# Shaping a nanobody against a polyhydroxyalkanoic acid system protein

We begin with a nanobody of 117 residues, modelled with its three CDR loops and part of its framework resting against a largely helical surface. That surface belongs to our target, a polyhydroxyalkanoic acid system protein from Sphingomonadales, or possibly one domain of it. Every structure here, and every effect on binding, is a computed prediction rather than a measurement.

Here is the target: MRIAIPHELTREEVRRRMAGSSDQLKDYVPGGMADVETDWPNEDRMRLSVAAMGQEVTGHVDIEDAQVVFNVTLPPALSFFGPMIEKAIHKGGTKMLDHRSGRVAED

And here is the starting nanobody: EVQLVESGGGLVQPGRSLTLSCAASGSISSTDPFGWYRQAPGKQRELVAAIRGGSTYYADSVKGRFTISRDNAKNSIYLQMNSLRPEDTALYYCARHEFTEYIIIYWGQGTQVTVSS

Predicted complex (target, then binder):
Amino acid sequence: MRIAIPHELTREEVRRRMAGSSDQLKDYVPGGMADVETDWPNEDRMRLSVAAMGQEVTGHVDIEDAQVVFNVTLPPALSFFGPMIEKAIHKGGTKMLDHRSGRVAED
Amino acid sequence: EVQLVESGGGLVQPGRSLTLSCAASGSISSTDPFGWYRQAPGKQRELVAAIRGGSTYYADSVKGRFTISRDNAKNSIYLQMNSLRPEDTALYYCARHEFTEYIIIYWGQGTQVTVSS
Repeated sequence: MRIAIPHELTREEVRRRMAGSSDQLKDYVPGGMADVETDWPNEDRMRLSVAAMGQEVTGHVDIEDAQVVFNVTLPPALSFFGPMIEKAIHKGGTKMLDHRSGRVAED
Repeated sequence: EVQLVESGGGLVQPGRSLTLSCAASGSISSTDPFGWYRQAPGKQRELVAAIRGGSTYYADSVKGRFTISRDNAKNSIYLQMNSLRPEDTALYYCARHEFTEYIIIYWGQGTQVTVSS
């Protein structure tokens, strides 16, 4: 599955936010039922793997000038939830990449 | 807080039927996705059936034999299991899926189904 999320940031800023989010993701999966792994094969790609309860979700995230592209491989058992997973990733990514998300309300 | 309590498991002969029930407590939406999973000894937990809104999913191994349903008035999810086979023997879990900007699964404690002659 491919999810493209537009952004108005620099690649460097996107990279910073993604690095912060990946650390939070590892913190959000406590309790031993899920293993979350991320790495950066280069400055424009983050790979991820989430393994829990016999299910493994793998993928990578590519940083482009005007968008971030999530490429996620769902196991067959999770394909039924594919549209909802896609929508969740789009919402989370849009919030993370929001031009104003790193600022407390100045308006 | 949502809690899930499964019931209806037991020992049955091959070819017989069972109905599993999952009672949800707390505040839930009628469109929240629910699933039945099972875990046989020495195997990983697998999705058996799922329901969201009016749509359903069944694993190939149970298609045509199992039916998932939802009673919104009772906050309950059911799994009708017909033509049971020994390979259906497992601990069956009800699960609630949450898809916001986060993806979370809430599990029940499970109910045992044993199919043996």

We number each chain sequentially, without an antibody numbering scheme. At the center of the site is a hydrophobic patch formed by the target's Phe80, Phe81, Met84 and Ile85. The binder covers it with Pro33 from CDR1, with Ala50, Arg52, Ser55 and Tyr57 from CDR2, and with His97, Phe99 and Ile103 from CDR3.

Around that patch, binder Glu101 forms a salt bridge with target Lys95, binder Tyr102 meets target Tyr28, and the framework leans on the target loop carrying Met53 and Gly54. In each round we make one or more substitutions in the best design so far, the incumbent, and compare the two.

## Round 1: S55N

We start in CDR2 with S55N, which is predicted to be neutral. The binder's serine lies against target Phe80, and the asparagine does the same. Both side chains are small and polar, and the site seems to have room for either. We keep the starting design.

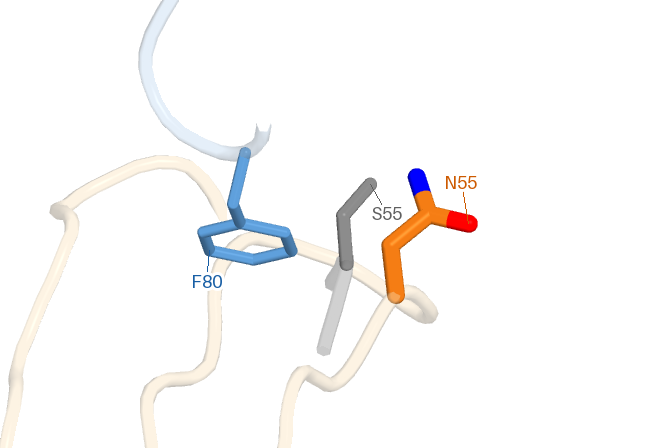
Binder substitution S55N beside target Phe80, with the old side chain in gray, the new one in orange and the target in blue. Here and below, any dashes link polar atoms that lie close in one sampled model; only those that persist from model to model count as bonds in the text.

## Round 2: T56I, Y57F, F99N and I103L

Together, T56I, Y57F, F99N and I103L underperform the incumbent in silico. In CDR2, Thr56 only grazes target Phe80, while Tyr57 rests against it. In CDR3, Phe99 covers target Phe81, Met84 and Ile85, and Ile103 meets target Ile85 and Ala88.

The variant cannot be placed reliably, so we have no new contacts to inspect. A polar asparagine on the hydrophobic patch is a plausible cost, but we cannot separate it from the other changes.

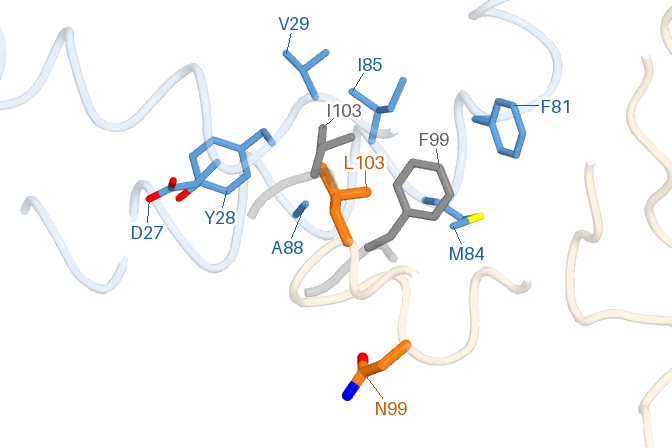
Binder substitutions I103L and F99N, with target Asp27, Tyr28, Phe81, Met84, Ile85 and Ala88.

## Round 3: I103D

The single substitution I103D is disfavored by the calculation. This CDR3 isoleucine sits against target Ile85 and Ala88, and with aspartate there the model finds no dependable arrangement of the complex. Burying a carboxylate means stripping away its water, and these nonpolar neighbors presumably offer nothing in return.

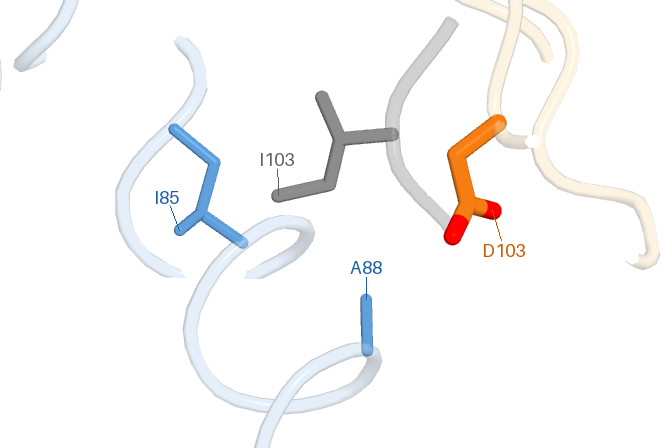
Binder substitution I103D, laid onto the incumbent's pose, near target Ile85 and Ala88.

## Round 4: A50S, I51L, Y57F and E101V

Next come A50S, I51L, Y57F and E101V, a set predicted to be deleterious. In the incumbent, Ala50 nestles against target Phe80 and Phe81, and binder Tyr57 and, marginally, Ile51 also reach that Phe80. Binder Glu101 lies along target Lys91 and pairs with Lys95.

Where the variant sits is uncertain. Valine cannot form the salt bridge, and serine brings a hydroxyl to an aromatic surface, so either might contribute. The starting design remains our incumbent.

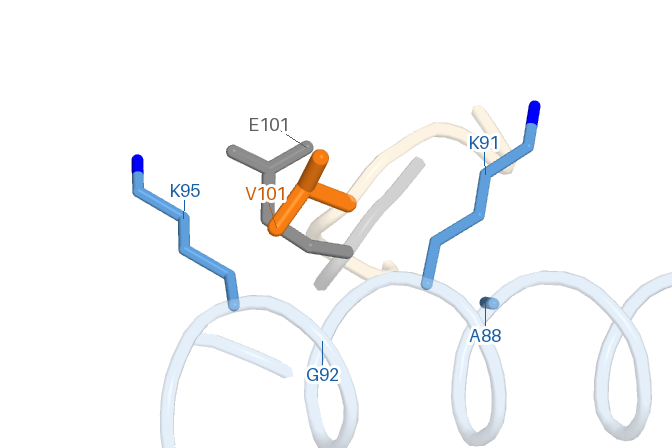
Binder substitution E101V, with target Ala88, Lys91, Gly92 and Lys95.

## Round 5: P33Y, F99I, E101Y and Y102S

With P33Y, F99I, E101Y and Y102S, the design outperforms the incumbent in silico by a wide margin, and we carry all four forward. In CDR1, Tyr33 keeps the proline's contacts with target Phe81 and Met84 and adds Phe80. In CDR3, Ile99 holds on to target Met84 but trades Phe81 and Ile85 for Lys87 and Ala88.

Binder Tyr101 gives up the salt bridge, lies against target Lys91 and Lys95, and makes a backbone hydrogen bond to target Tyr28. Binder Ser102 touches target Asp27 as well as Tyr28. The framework joins in, with Tyr37 reaching target Gly31 and Met53 and Leu47 reaching target Phe81, although binder Arg52 loses target Met84.

These scattered changes suggest that the whole nanobody settles a little differently. We cannot credit any one substitution for that.

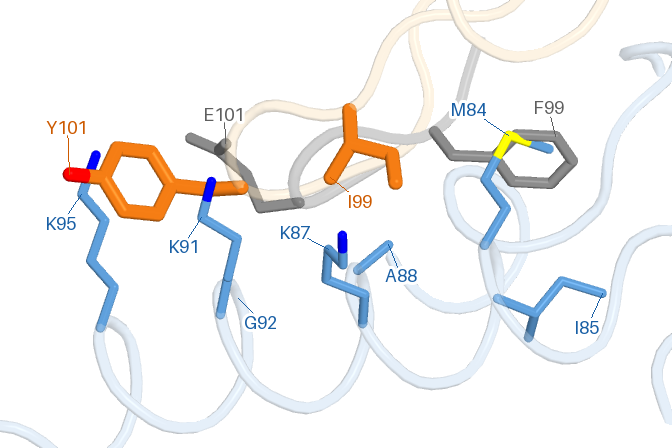
Binder substitutions E101Y and F99I, with target Met84, Ile85, Lys87, Ala88, Lys91 and Lys95.

## Round 6: Y101S

The calculation disfavors Y101S. The binder's serine preserves the backbone hydrogen bond to target Tyr28 and even adds one between its own backbone and that of target Gly92. But the packing against target Lys91 and Lys95 disappears, and binder Ile103 loses touch with target Pro30.

Remember that a lysine has a long hydrocarbon stem beneath its charge. A ring lying on those stems appears to be worth more here than the extra hydrogen bond.

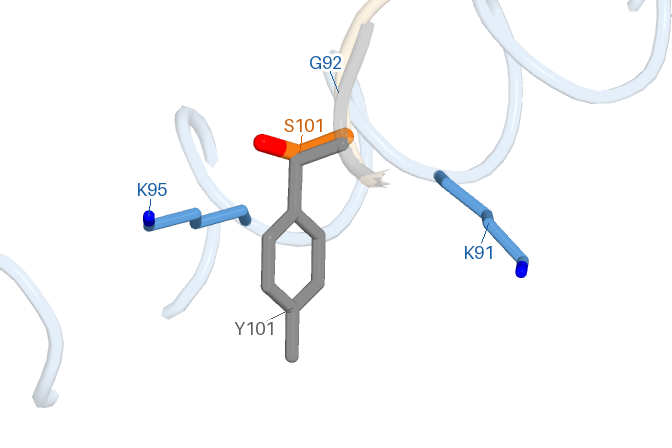
Binder substitution Y101S, with target Lys91, Gly92 and Lys95.

## Round 7: S30D

Over in CDR1, S30D comes out as neutral in the prediction. Neither serine nor aspartate makes a lasting contact with the target, so the new charge probably stays in water. The incumbent keeps Ser30.

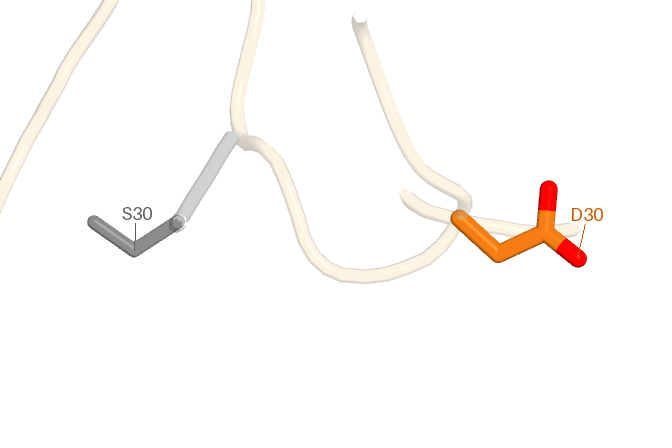
Binder substitution S30D, with the old binder laid onto the new pose and no target residue near enough to draw.

## Round 8: Y57F

On its own, Y57F performs about as well as the incumbent in silico. The binder's ring contacts target Ala77 and Phe80 with or without its hydroxyl, so that group seems dispensable. This hints that other substitutions caused the losses in rounds 2 and 4, though the background there was different. We leave the incumbent as it is.

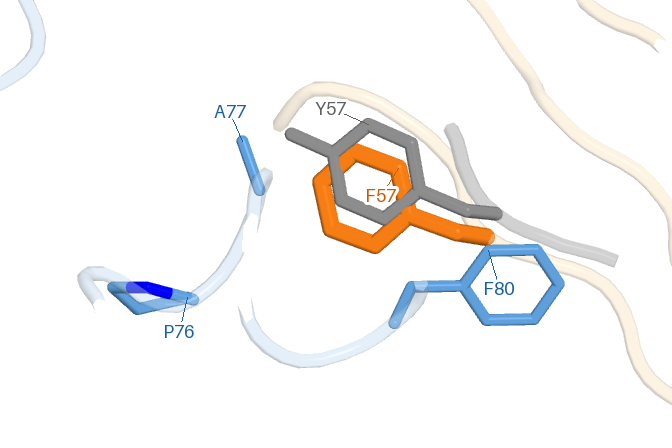
Binder substitution Y57F, with target Pro76, Ala77 and Phe80.

## Round 9: A50L

A50L is predicted to be strongly deleterious. The binder's alanine tucks its methyl group against target Phe80 and Phe81, whereas the leucine variant has no well-defined position on the target. You might expect a larger hydrophobic group to suit two aromatic rings, but the likely problem is that there is no room for it.

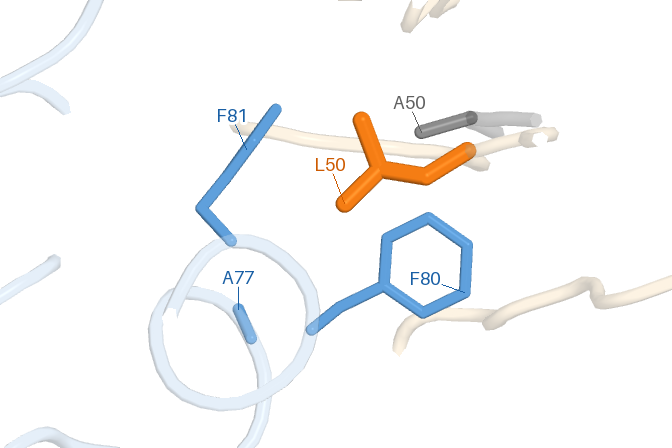
Binder substitution A50L, with target Ala77, Phe80 and Phe81.

## Round 10: Y101G

Removing a side chain with Y101G gives a design that underperforms in silico. The binder loses its packing against target Lys91 and Lys95 and its backbone hydrogen bond to target Tyr28, and the glycine merely brushes target Ala88 and Gly92. Binder Tyr37 also parts from target Gly31. As with serine, the missing ring is the likely cost, and glycine may loosen the loop as well.

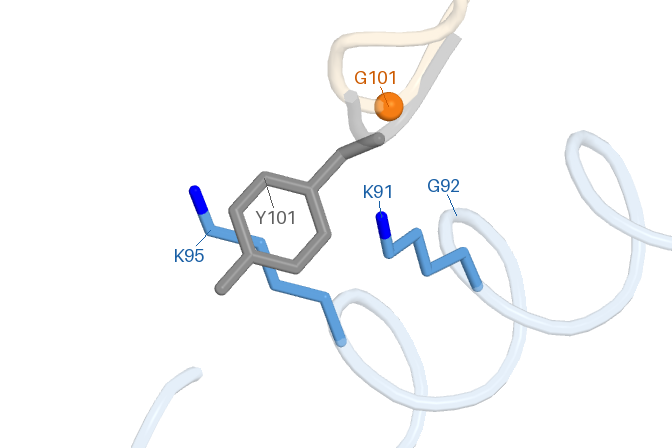
Binder substitution Y101G, with target Lys91, Gly92 and Lys95.

## Round 11: S55V, Y57W, I99D and T100F

The combination of S55V, Y57W, I99D and T100F is heavily disfavored by the calculation. In the incumbent, Ser55 and Tyr57 share target Phe80, Ile99 rests on target Met84, Lys87 and Ala88, and Thr100 just reaches target Lys91.

We get no trustworthy structure for this complex. Aspartate may be poorly suited to the isoleucine's place, or tryptophan may crowd CDR2, but this round cannot tell us which matters.

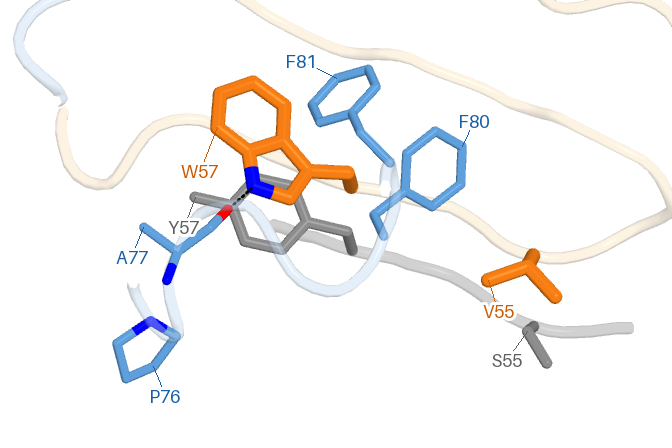
Binder substitutions Y57W and S55V, with target Pro76, Ala77, Phe80 and Phe81.

## Round 12: Y33D

Y33D underperforms badly in silico. Binder Tyr33 spans target Phe80, Phe81 and Met84, and with aspartate the nanobody no longer docks convincingly. We have exchanged a broad ring for a short, charged group at the heart of the hydrophobic patch, which probably both removes packing and buries a charge.

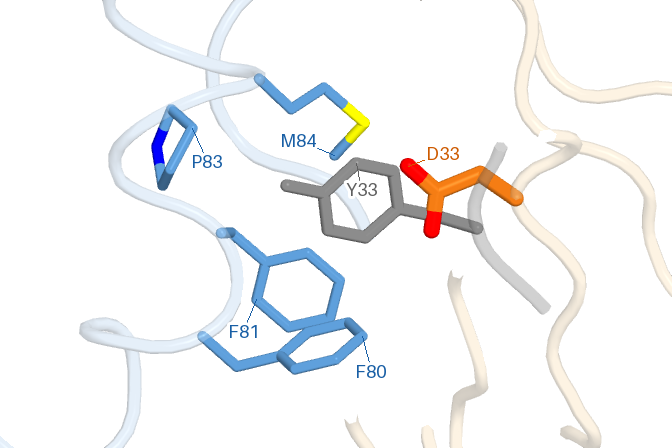
Binder substitution Y33D, with target Phe80, Phe81, Pro83 and Met84.

## Round 13: I105V

Near the end of CDR3, I105V is predicted to be beneficial, and it joins the incumbent. The isoleucine presses against target Pro30 and Gly31, while valine, one carbon smaller, hardly reaches them. Less contact does not by itself explain a gain. Perhaps the shorter side chain eases crowding against this target loop.

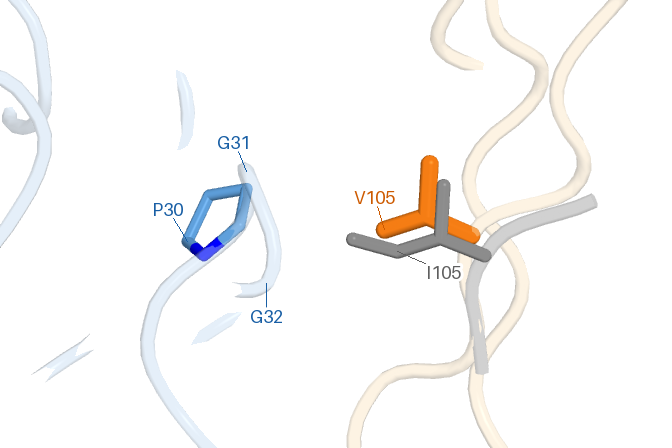
Binder substitution I105V, with target Pro30, Gly31 and Gly32.

## Round 14: Y33W, A50I, Y57M and Y101W

The calculation strongly disfavors Y33W, A50I, Y57M and Y101W as a group. The incumbent uses Tyr33 and Ala50 on the target's paired phenylalanines, Tyr57 on target Pro76, Ala77 and Phe80, and Tyr101 on target Lys91, Gly92 and Lys95.

The variant's placement is too uncertain to interpret. Isoleucine at binder position 50 recalls the leucine of round 9, so we cannot conclude that either tryptophan would be harmful alone.

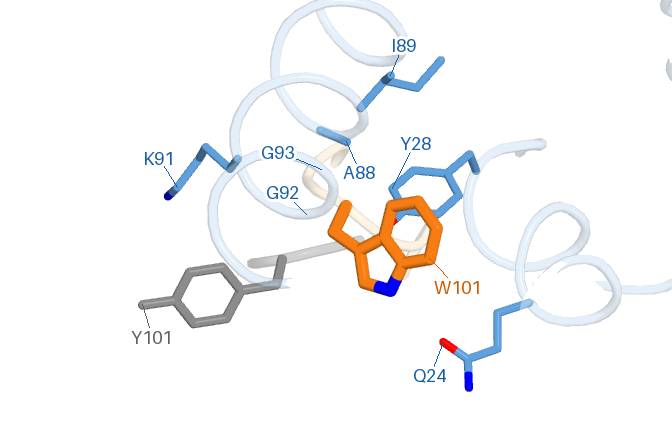
Binder substitution Y101W, laid onto the incumbent's pose, with target residues including Tyr28, Ala88, Lys91 and Gly92.

## Round 15: R52L, S55Y, H97V and T100E

Now take R52L, S55Y, H97V and T100E, which together are predicted to be highly deleterious. Binder Arg52 and Ser55 both lean on target Phe80, binder His97 meets target Phe81 and Met84, and binder Thr100 skims target Lys91.

No reliable binding arrangement emerges, so the cause stays unresolved. We can say only that adding hydrophobic residues around a hydrophobic patch does not guarantee a predicted gain.

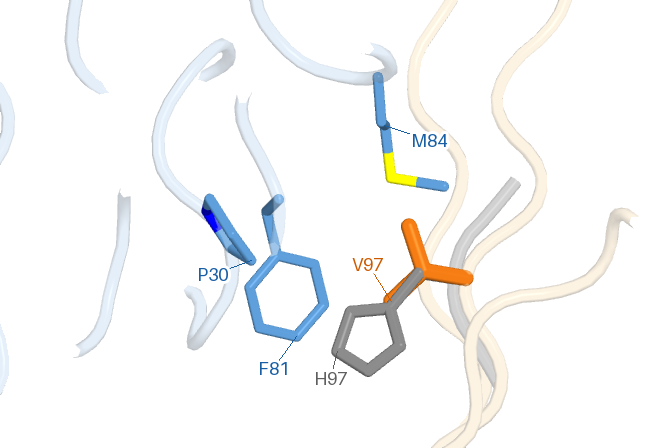
Binder substitution H97V, laid onto the incumbent's pose, with target Pro30, Phe81 and Met84.

## Round 16: Y57S

Y57S is favored by the calculation, and we carry it forward. The binder's tyrosine covers target Pro76, Ala77 and Phe80, while serine retains only Phe80. The contacts alone do not account for the benefit. Since phenylalanine was neutral here, one reading is that the ring itself slightly hinders the way CDR2 seats.

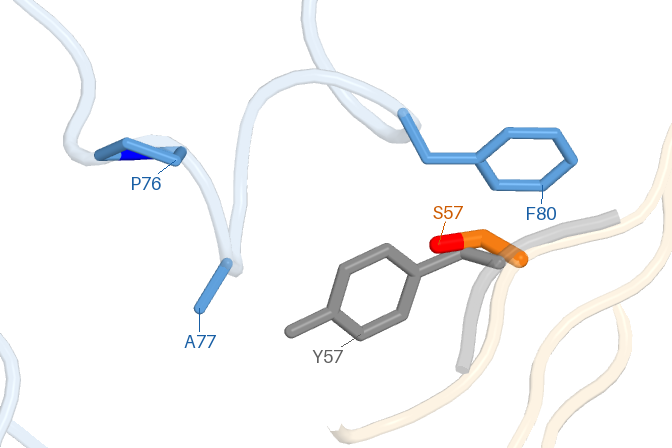
Binder substitution Y57S, with target Pro76, Ala77 and Phe80.

## Round 17: S102P

With S102P, the design underperforms the incumbent in silico by a large margin. The binder's serine touches target Asp27 and Tyr28, but proline keeps only Asp27. Next door, binder Tyr101 loses its backbone hydrogen bond to target Tyr28, despite gaining packing against that residue and target Gly92. Binder Ile99 also lets go of target Ala88, and binder Tyr37 of target Gly31.

Proline restricts the backbone and has no amide hydrogen, so it probably bends CDR3 away from the shape that fits.

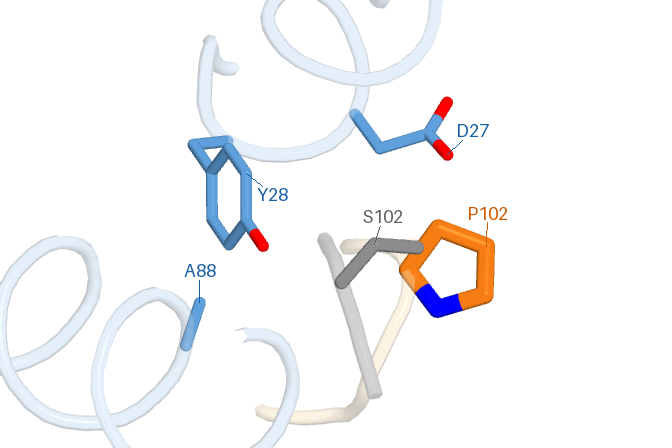
Binder substitution S102P, with target Asp27, Tyr28 and Ala88.

## Round 18: A50G

The prediction for A50G is deleterious. The binder's alanine contacts both target Phe80 and Phe81, while glycine manages only a glancing touch on Phe80. Set this beside the leucine result, and the space appears to be about the size of a methyl group. We keep Ala50.

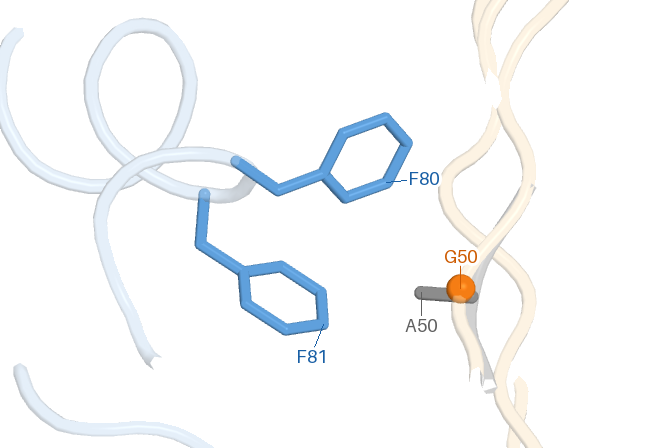
Binder substitution A50G, with target Phe80 and Phe81.

## The resulting design

Our best design carries P33Y, Y57S, F99I, E101Y, Y102S and I105V. It far outperforms the starting nanobody in silico, and its interface is modelled with confidence.

Here is its sequence: EVQLVESGGGLVQPGRSLTLSCAASGSISSTDYFGWYRQAPGKQRELVAAIRGGSTSYADSVKGRFTISRDNAKNSIYLQMNSLRPEDTALYYCARHEITYSIIVYWGQGTQVTVSS

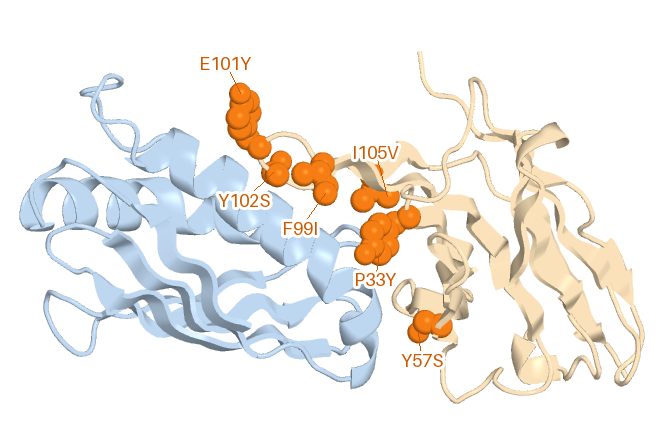
The whole final complex, with the target in pale blue, the binder in pale orange and the side chains that differ from the start as orange spheres.

## What this target wants from a binder

The predictions favor a closely fitted cover over target Phe80, Phe81 and Met84. On the binder, that means a ring such as tyrosine at position 33 and alanine at 50, supported by Leu47, Arg52 and His97, whose individual contributions are untested.

Along CDR3, they favor nonpolar side chains at 99 and 103, both isoleucine here, and a tyrosine at 101 lying against target Lys91 and Lys95. With Ser102 between them, binder Tyr101 and Ile103 make backbone hydrogen bonds to target Tyr28 and Asp27, respectively. The framework completes the interface, with Tyr37, Gln44 and Trp107 meeting the target's loops around Gly31, Met53 and Gly54.

At binder positions 57 and 105, the calculation prefers the smaller serine and valine, even though they touch less of the target. It argues against aspartate at 33 or 103, proline at 102, stripping the ring from 101, and either enlarging or removing the methyl group at 50.